Antibody recognition of a helix and loop site on a Thiohalorhabdus denitrificans protein

A surface that mixes charged and nonpolar side chains poses a chemical problem: a binder must cover the hydrocarbon without stripping water from charges that it cannot pair. The site studied here, on a nucleotidyltransferase domain-containing protein from Thiohalorhabdus denitrificans, was of this kind, with glutamate, arginine and leucine on a helix flanked by proline-rich loops. The binder was an antibody Fv, and its heavy chain (HC) and light chain (LC) were each numbered sequentially.

Target sequence: MVRTIASSPGQPIPERVQEVALLAAAAVREELGPGARVVWFGSWPRGQARPRSDLDLGVERDPAISPGELAKARERLEDLPTLYSVDLVDLGEAGPTLREEVEREGMAL

Starting Fv: VH: QVQLVQSGAEVKKPGSSVKVSCKASGGSVSFKSQSISWVRQAPGQGLEWMGGIVGLTGKTNYAQKFQGRVTITADESTSTAYMELSSLRSEDTAVYYCARYDLLTDTSVWGQGTTVTVSS VL: DIQMTQSPSSVSTSVGDRVTITCRASQDIMIELAWYQQKPGKAPKLLIYDADNLESGVPSRFSGSGSGTDFTLTISTLQPEDFATYYCQQLFSYPFTFGGGTKVDIK

Here is the predicted structure of the unmutated complex.
Amino acid sequence: MVRTIASSPGQPIPERVQEVALLAAAAVREELGPGARVVWFGSWPRGQARPRSDLDLGVERDPAISPGELAKARERLEDLPTLYSVDLVDLGEAGPTLREEVEREGMAL
Amino acid sequence: QVQLVQSGAEVKKPGSSVKVSCKASGGSVSFKSQSISWVRQAPGQGLEWMGGIVGLTGKTNYAQKFQGRVTITADESTSTAYMELSSLRSEDTAVYYCARYDLLTDTSVWGQGTTVTVSS
Amino acid sequence: DIQMTQSPSSVSTSVGDRVTITCRASQDIMIELAWYQQKPGKAPKLLIYDADNLESGVPSRFSGSGSGTDFTLTISTLQPEDFATYYCQQLFSYPFTFGGGTKVDIK
């Protein structure tokens, strides 16, 4: 089961970066609906990030996300006035290696 | 061009409470992308972080020194944050600042300060 | 709590001098450090965010450097309006503690 950001206190992630991730997830849900599941993965939850490392978000939803919906969600993320680059991956389209990484190391947002 | 305006100076007796307001105006920045901190400065002393509230989540955090005496709240509809400090003592005489942090850009804007004087 | 040790506590100096102020964190705070200028009776003013980014409108004679635990604010050529007290603040984890301040006075 993917851990949540609220259930992972004491992570070596700056408070501001955690808050940017939550704002990004909210932006994704504004586009895709409140039923979209957003998971933070990659170098930050792994504890291997550099100060300006990208934020990697995965999203999945039932019913599946269309290519057009995904493009709009990515555009909304690009419009955030943050210094961080936020990448968005459709977990419904992800191969098993990425899905396993997300389940092992991801943080639900 | 966001501006923070705080409520006016207060003179209080020991044992009472004070509630200071901090209203944001101007600009187009969403309340949810903001974090408000309260910082005080006693006469001739440095800056002391008291606590804060995150606009998106409403989560509060307090410095241990003030835990149990300070309450920070926010009203999104009026873009106003509040700090209430209870059981006042003379050592609480200070200027109280609110500071708004932009969670996306990591920049900050400060209110003008509110002088609270605690004397018998 | 993360302690922020700021030095020197004061410096007497002249217009045109180079001023260096240091701030040390008791643990790794990455780049989550801000520098402020405060003049008597006024609110603090942001100078530097994320350790080395100059806030809009701040003169280029101000610069910040460092990451991890050791940070520096430099004023390359001090001007009359730079006589003030300077503070660092870590923004890595709650509580967001300040350094003790450095008063920069005219010699």
């Amino acid at each position: 089961m993917v851990r949540t950001i609220a259930s992972s206190p004491g992570q070596p992630i700056p408070e501001r970066v955690q808050e940017v991730a939550l704002l990004a997830a909210a932006a994704v849900r504004e586009e895709l609906g409140p039923g979209a599941r957003v998971v933070w993965f990659g170098s930050w939850p792994r504890g291997q990030a550099r100060p300006r490392s990208d934020l990697d978000l995965g999203v999945e939803r039932d019913p599946a996300i269309s290519p057009g919906e995904l493009a709009k969600a990515r555009e909304r993320l690009e419009d955030l006035p943050t210094l961080y680059s936020v990448d968005l991956v459709d977990l419904g389209e992800a191969g098993p290696t990425l899905r396993e990484e997300v389940e092992r190391e991801g943080m639900a947002l | 061009q966001v501006q923070l305006v705080q409520s006016g100076a207060e003179v209080k007796k020991p044992g009472s409470s004070v509630k200071v307001s901090c209203k944001a105006s101007g600009g187009s920045v969403s309340f949810k992308s903001q974090s408000i901190s309260w910082v005080r400065q006693a006469p001739g002393q440095g800056l002391e972080w008291m606590g804060g509230i995150v606009g998106l989540t409403g989560k509060t955090n307090y410095a241990q020194k003030f835990q149990g005496r300070v309450t920070i709240t926010a009203d999104e509809s009026t873009s106003t944050a509040y700090m209430e400090l209870s059981s006042l003592r003379s050592e609480d005489t200070a200027v109280y600042y609110c500071a708004r942090y932009d969670l996306l850009t990591d920049t900050s804007v400060w209110g003008q300060g509110t002088t609270v004087t605690v004397s018998s | 709590d993360i302690q922020m040790t700021q030095s020197p506590s004061s410096v007497s100096t002249s217009v045109g001098d180079r001023v260096t102020i240091t701030c040390r964190a008791s643990q790794d705070i990455m780049i989550e450090l801000a520098w402020y200028q405060q003049k008597p009776g006024k609110a603090p003013k942001l100078l530097i965010y994320d350790a080395d980014n100059l806030e809009s409108g701040v003169p280029s004679r101000f610069s910040g450097s460092g990451s991890g635990t050791d940070f520096t604010l430099t004023i390359s050529t001090l001007q009359p309006e730079d006589f003030a007290t300077y503070y660092c603040q870590q923004l890595f984890s709650y509580p967001f503690t300040f350094g003790g301040g450095t008063k920069v006075d005219i010699k």

In the starting model, the HC lay against target R16, E19, L22 and L23 on the helix and the loop residues P81 and T82. The LC covered target P12 to R16, together with W44, P51 and R52. All structures and binding effects described here, however plausible, were computed and not measured. Each mutant was compared with the parent sequence, meaning the best design up to that point.

1. The first mutant was HC L104→F / LC N53→Y / LC Y94→K. The leucine had rested on target L23, P81 and T82, the asparagine had grazed R52, and the tyrosine had lain against E15. Predicted affinity fell, and the parent was kept. HC F104 added contacts with target L80 and L83, LC Y53 met target R52, and LC K94 paired with target E19, while HC S33 lost target L23. The added contacts did not explain the decline, and no single mutation could be blamed.

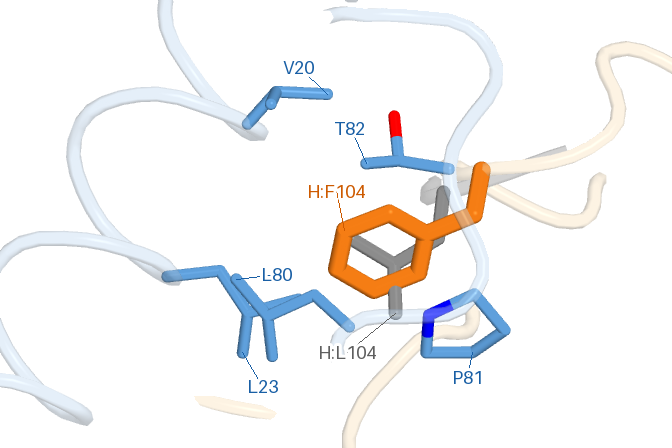
HC L104→F beside target V20, L23, L80, P81 and T82, with the old side chain gray, the new one orange and the target blue. Here and below, any dashes link polar atoms that lie close in one sampled model; the description keeps to bonds found in a majority of the models.

2. HC Y101→T altered a CDR-H3 residue that had no lasting contact with the target. The mutant scored above the parent sequence and replaced it. Threonine made no steady contact either, but HC T105 settled against target P81, and LC E32 lost its salt bridge to target R16. The benefit was probably indirect, arising from the conformation of the loop.

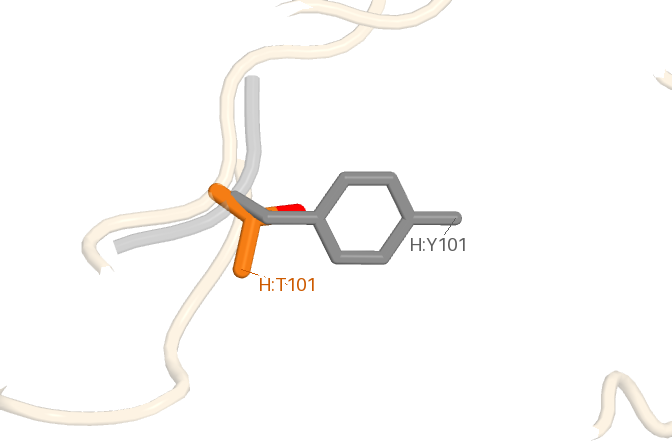
HC Y101→T, with no target residue near enough to be drawn.

3. HC L56→I changed the branching of a CDR-H2 side chain lying on target L22 and L23. The mutation was predicted to improve binding and was carried forward. Isoleucine kept both partners, LC Y94 gained a hydrogen bond to target E19, and LC D52 replaced LC D50 in a salt bridge with target R52. The new shape may have seated the Fv more favorably on the helix.

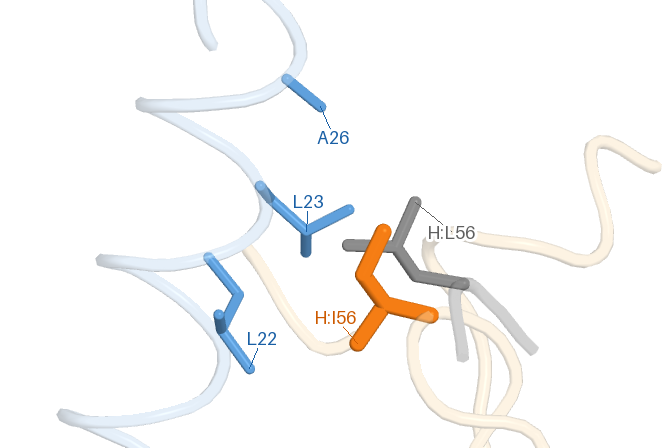
HC L56→I with target L22, L23 and A26.

4. HC T57→V exchanged a hydroxyl for a methyl on a residue that only brushed target L22. This mutant scored below the parent and was dropped. Valine made the same marginal contact, so the contacts offered no explanation.

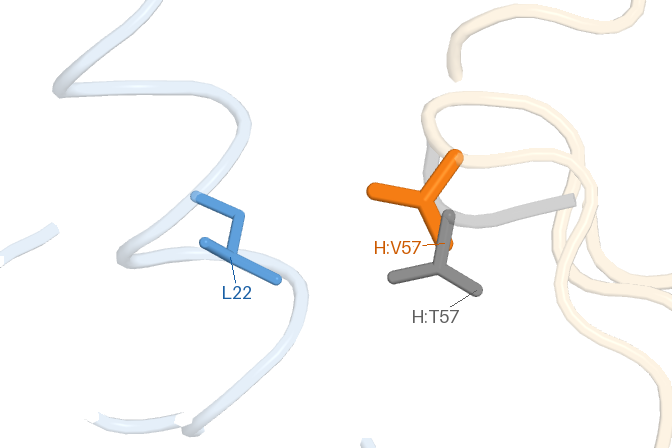
HC T57→V next to target L22.

5. LC E32→V removed a CDR-L1 carboxylate that had rested against target P14. Predicted affinity fell sharply, and the parent stood. Valine contacted target P14 and R16, but despite new polar contacts elsewhere, HC I56, L103 and T105 lost their packing on target L22, L23 and P81, respectively. A branched nonpolar group beside the arginine may have shifted the whole Fv.

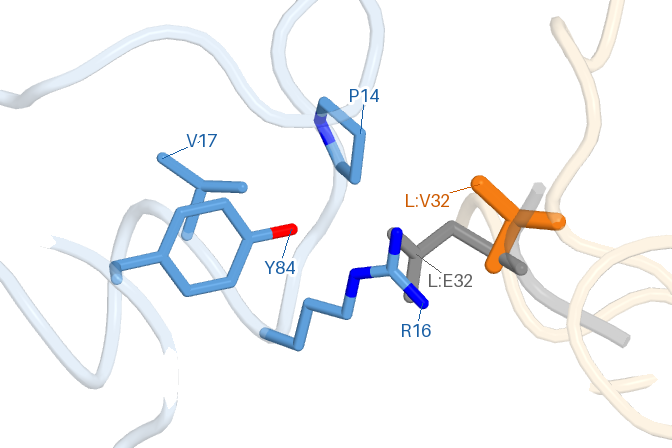
LC E32→V among target P14, R16, V17 and Y84.

6. In HC L103→M / LC D52→T / LC F96→S, the original residues had, respectively, covered target E19 and L23, paired with R52, and lain against E15. The combination scored far below the parent and was discarded. Methionine touched target R16 and E19 but left L23, threonine could not keep the salt bridge, and serine made no steady contact. Any of these losses could have contributed.

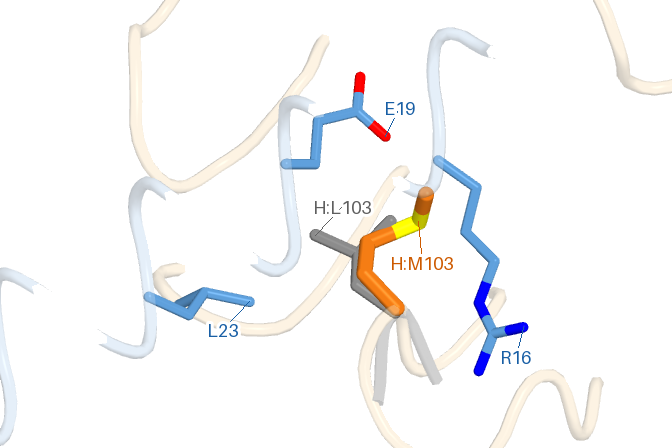
HC L103→M with target R16, E19 and L23.

7. HC L104→V shortened a side chain that had spanned target V20, L23, P81 and T82. It was predicted to impair binding severely and was not kept. Valine retained only P81, which suggested that the reach of leucine was needed to bridge helix and loop.

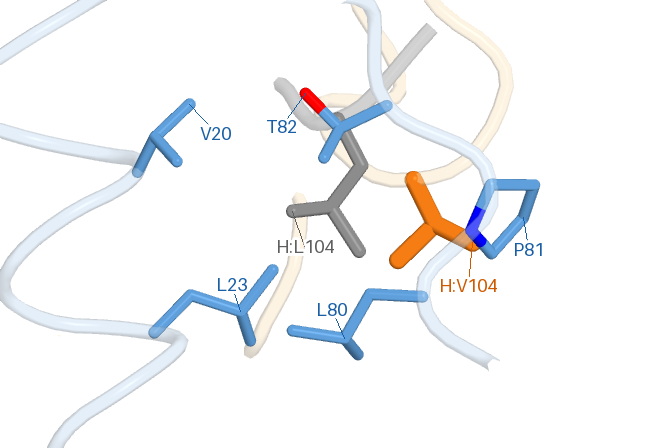
HC L104→V with target V20, L23, L80, P81 and T82.

8. HC D102→L / HC L104→P / HC T105→H rewrote much of CDR-H3. The aspartate had lacked a steady partner, the leucine had bridged target V20, L23, P81 and T82, and the threonine had touched P81. Predicted affinity fell steeply, leaving the parent in place. HC L102 and P104 merely grazed target P81 and L83, and HC L103 lost target L23, although HC H105 made a backbone hydrogen bond with target R16. Loss of the leucine was a likely contributor, perhaps compounded by the rigidity of proline.

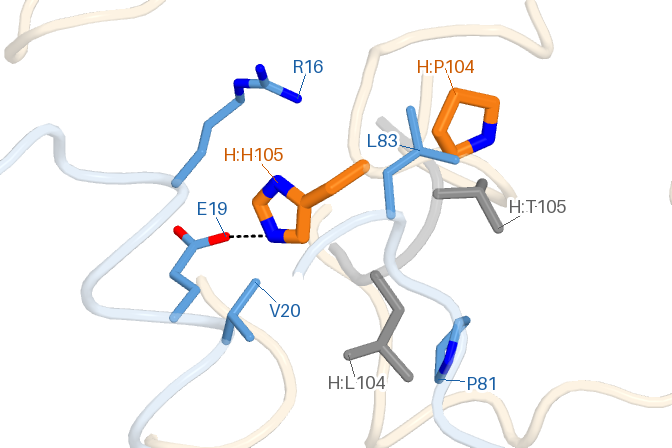
HC L104→P / HC T105→H near target R16, E19, V20, P81 and L83, with the old binder laid onto the new pose.

9. HC L104→G deleted the side chain lying between target V20, L23, P81 and T82. The mutant scored far below the parent and was set aside. Glycine formed a main-chain hydrogen bond with target L83, but the packing vanished, and HC L103 again lost target L23. The new bond apparently could not replace the buried nonpolar surface.

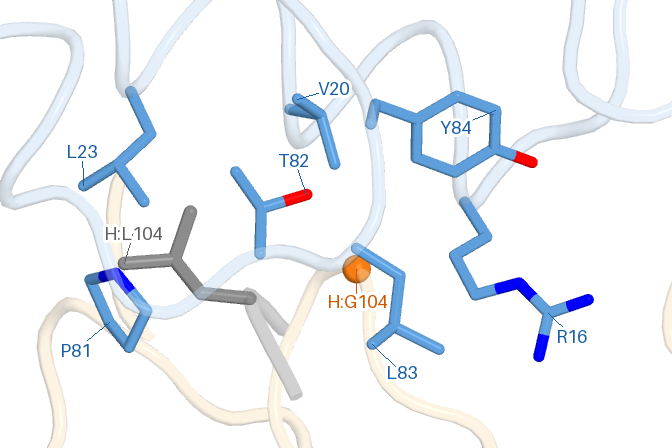
HC L104→G with target R16, V20, L23, P81, T82, L83 and Y84.

10. HC I56→R put a charge where isoleucine had covered target L22 and L23. Predicted affinity fell, so isoleucine stayed. Arginine kept L22 and formed a salt bridge with target E19, but it gave up L23, and LC Y94 lost its hydrogen bond to the same glutamate. The ion pair seemed to be worth less than what it displaced.

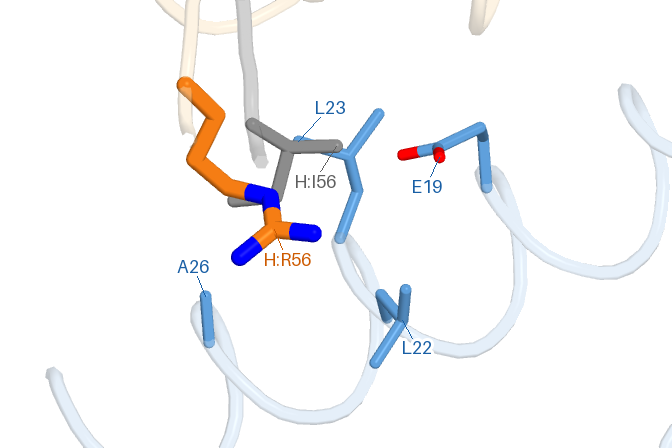
HC I56→R beside target E19, L22, L23 and A26.

11. LC F96→K replaced a CDR-L3 ring that had lain against target E15. The mutant scored about level with the parent, which was retained. Lysine scarcely reached E15, while HC L103 and L104 gained backbone hydrogen bonds with target R16 and T82, respectively. Either the ring contributed little or these gains offset its loss.

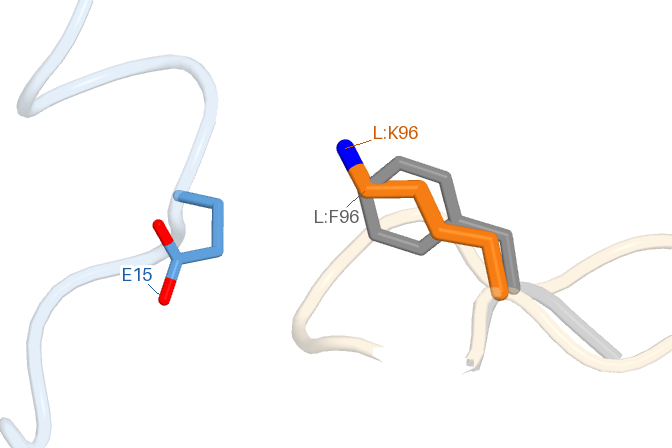
LC F96→K next to target E15.

12. HC L103→I / HC D106→G / LC E32→Q changed a leucine on target E19 and L23, an aspartate paired with target R16, and a glutamate against target P14. Predicted affinity rose, and this mutant became the parent. Isoleucine added target V20 to the existing packing, glutamine kept P14, and glycine gave up the salt bridge. Backbone hydrogen bonds now joined HC I103 and L104 to target R16, HC L104 to target T82, and HC T105 to target P81. Glycine may have let the loop settle closer, while glutamine preserved the polarity that valine had lacked, but the individual effects were not separated.

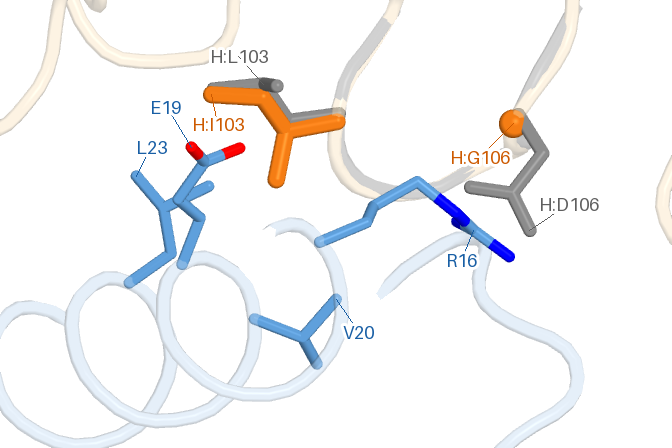
HC L103→I / HC D106→G with target R16, E19, V20 and L23.

13. HC L104→E introduced an acid at a residue that contacted target L23, P81 and T82 and made backbone hydrogen bonds with R16 and T82. The mutation was predicted to impair binding and was rejected. Glutamate kept those bonds and the contacts with L23 and P81, but packing on T82 was lost, as was the bond from HC T105 to target P81. Its methylenes probably mimicked leucine in part, at the cost of placing a charge in nonpolar surroundings.

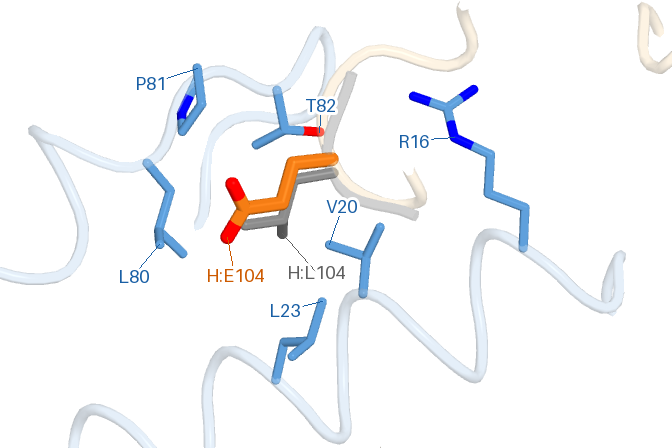
HC L104→E among target R16, V20, L23, L80, P81 and T82.

14. LC S93→V altered a residue in glancing contact with target E15. Predicted affinity was essentially unchanged, and serine was kept. Valine only skimmed target P12 and E15, as expected of a peripheral position, although the main-chain bond between HC T105 and target P81 was lost.

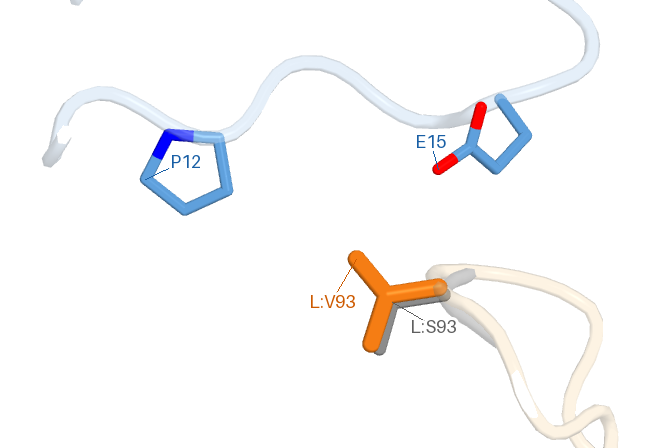
LC S93→V near target P12 and E15.

15. LC F92→L replaced a residue whose ring covered target P12 and P14 and whose main chain bonded to that of E15. The mutant scored about the same as the parent and was not adopted. Leucine lost P12 but kept P14 and the hydrogen bond, suggesting that the ring itself was dispensable.

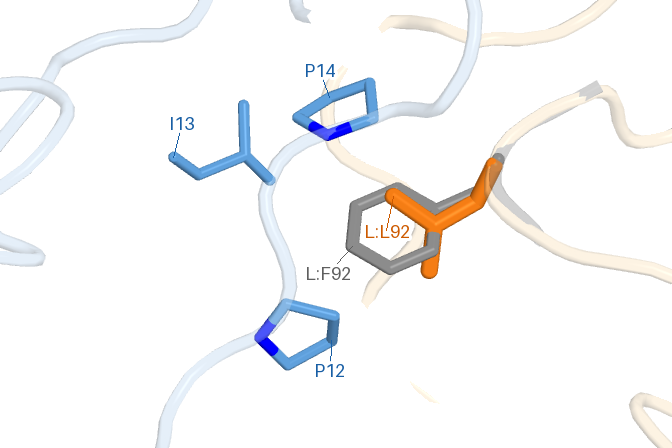
LC F92→L with target P12, I13 and P14.

The best design overall was mutant 12, which carried HC L56→I / HC Y101→T / HC L103→I / HC D106→G / LC E32→Q. It scored far above the starting Fv, and its interface was predicted with confidence.

Final Fv: VH: QVQLVQSGAEVKKPGSSVKVSCKASGGSVSFKSQSISWVRQAPGQGLEWMGGIVGITGKTNYAQKFQGRVTITADESTSTAYMELSSLRSEDTAVYYCARTDILTGTSVWGQGTTVTVSS VL: DIQMTQSPSSVSTSVGDRVTITCRASQDIMIQLAWYQQKPGKAPKLLIYDADNLESGVPSRFSGSGSGTDFTLTISTLQPEDFATYYCQQLFSYPFTFGGGTKVDIK

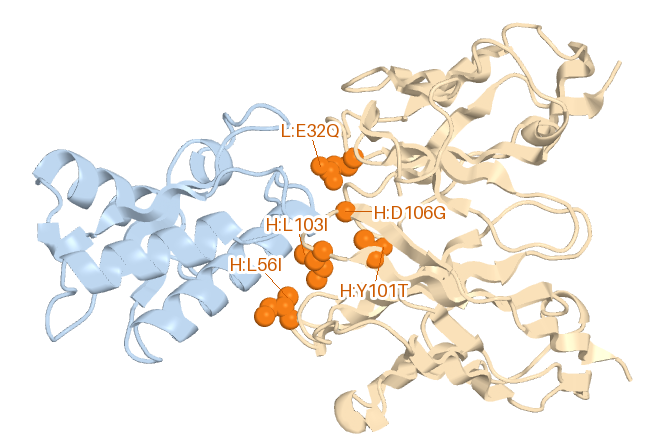
The final complex, with the target pale blue, the binder pale orange and the side chains that differ from the start as orange spheres.

The predictions favored aliphatic side chains on the nonpolar patch formed by target V20, L22, L23 and P81. Leucine at HC 104 was the clearest preference, supported by isoleucine at HC 56 and, within a combination, at HC 103. They also favored threonine over tyrosine at HC 101 and a CDR-H3 backbone able to bond with target R16, P81 and T82, as seen with glycine at HC 106. In the favored LC, position 32 stayed polar, M30 and I31 covered the loop around target P51, D50 and D52 paired with target R16 and R52, and Y94 bonded to target E19. LC 92, 93 and 96 tolerated the single mutations tried. The models argued against shortening or charging HC 104, against valine at LC 32 or HC 57, and against trading the packing at HC 56 for a salt bridge.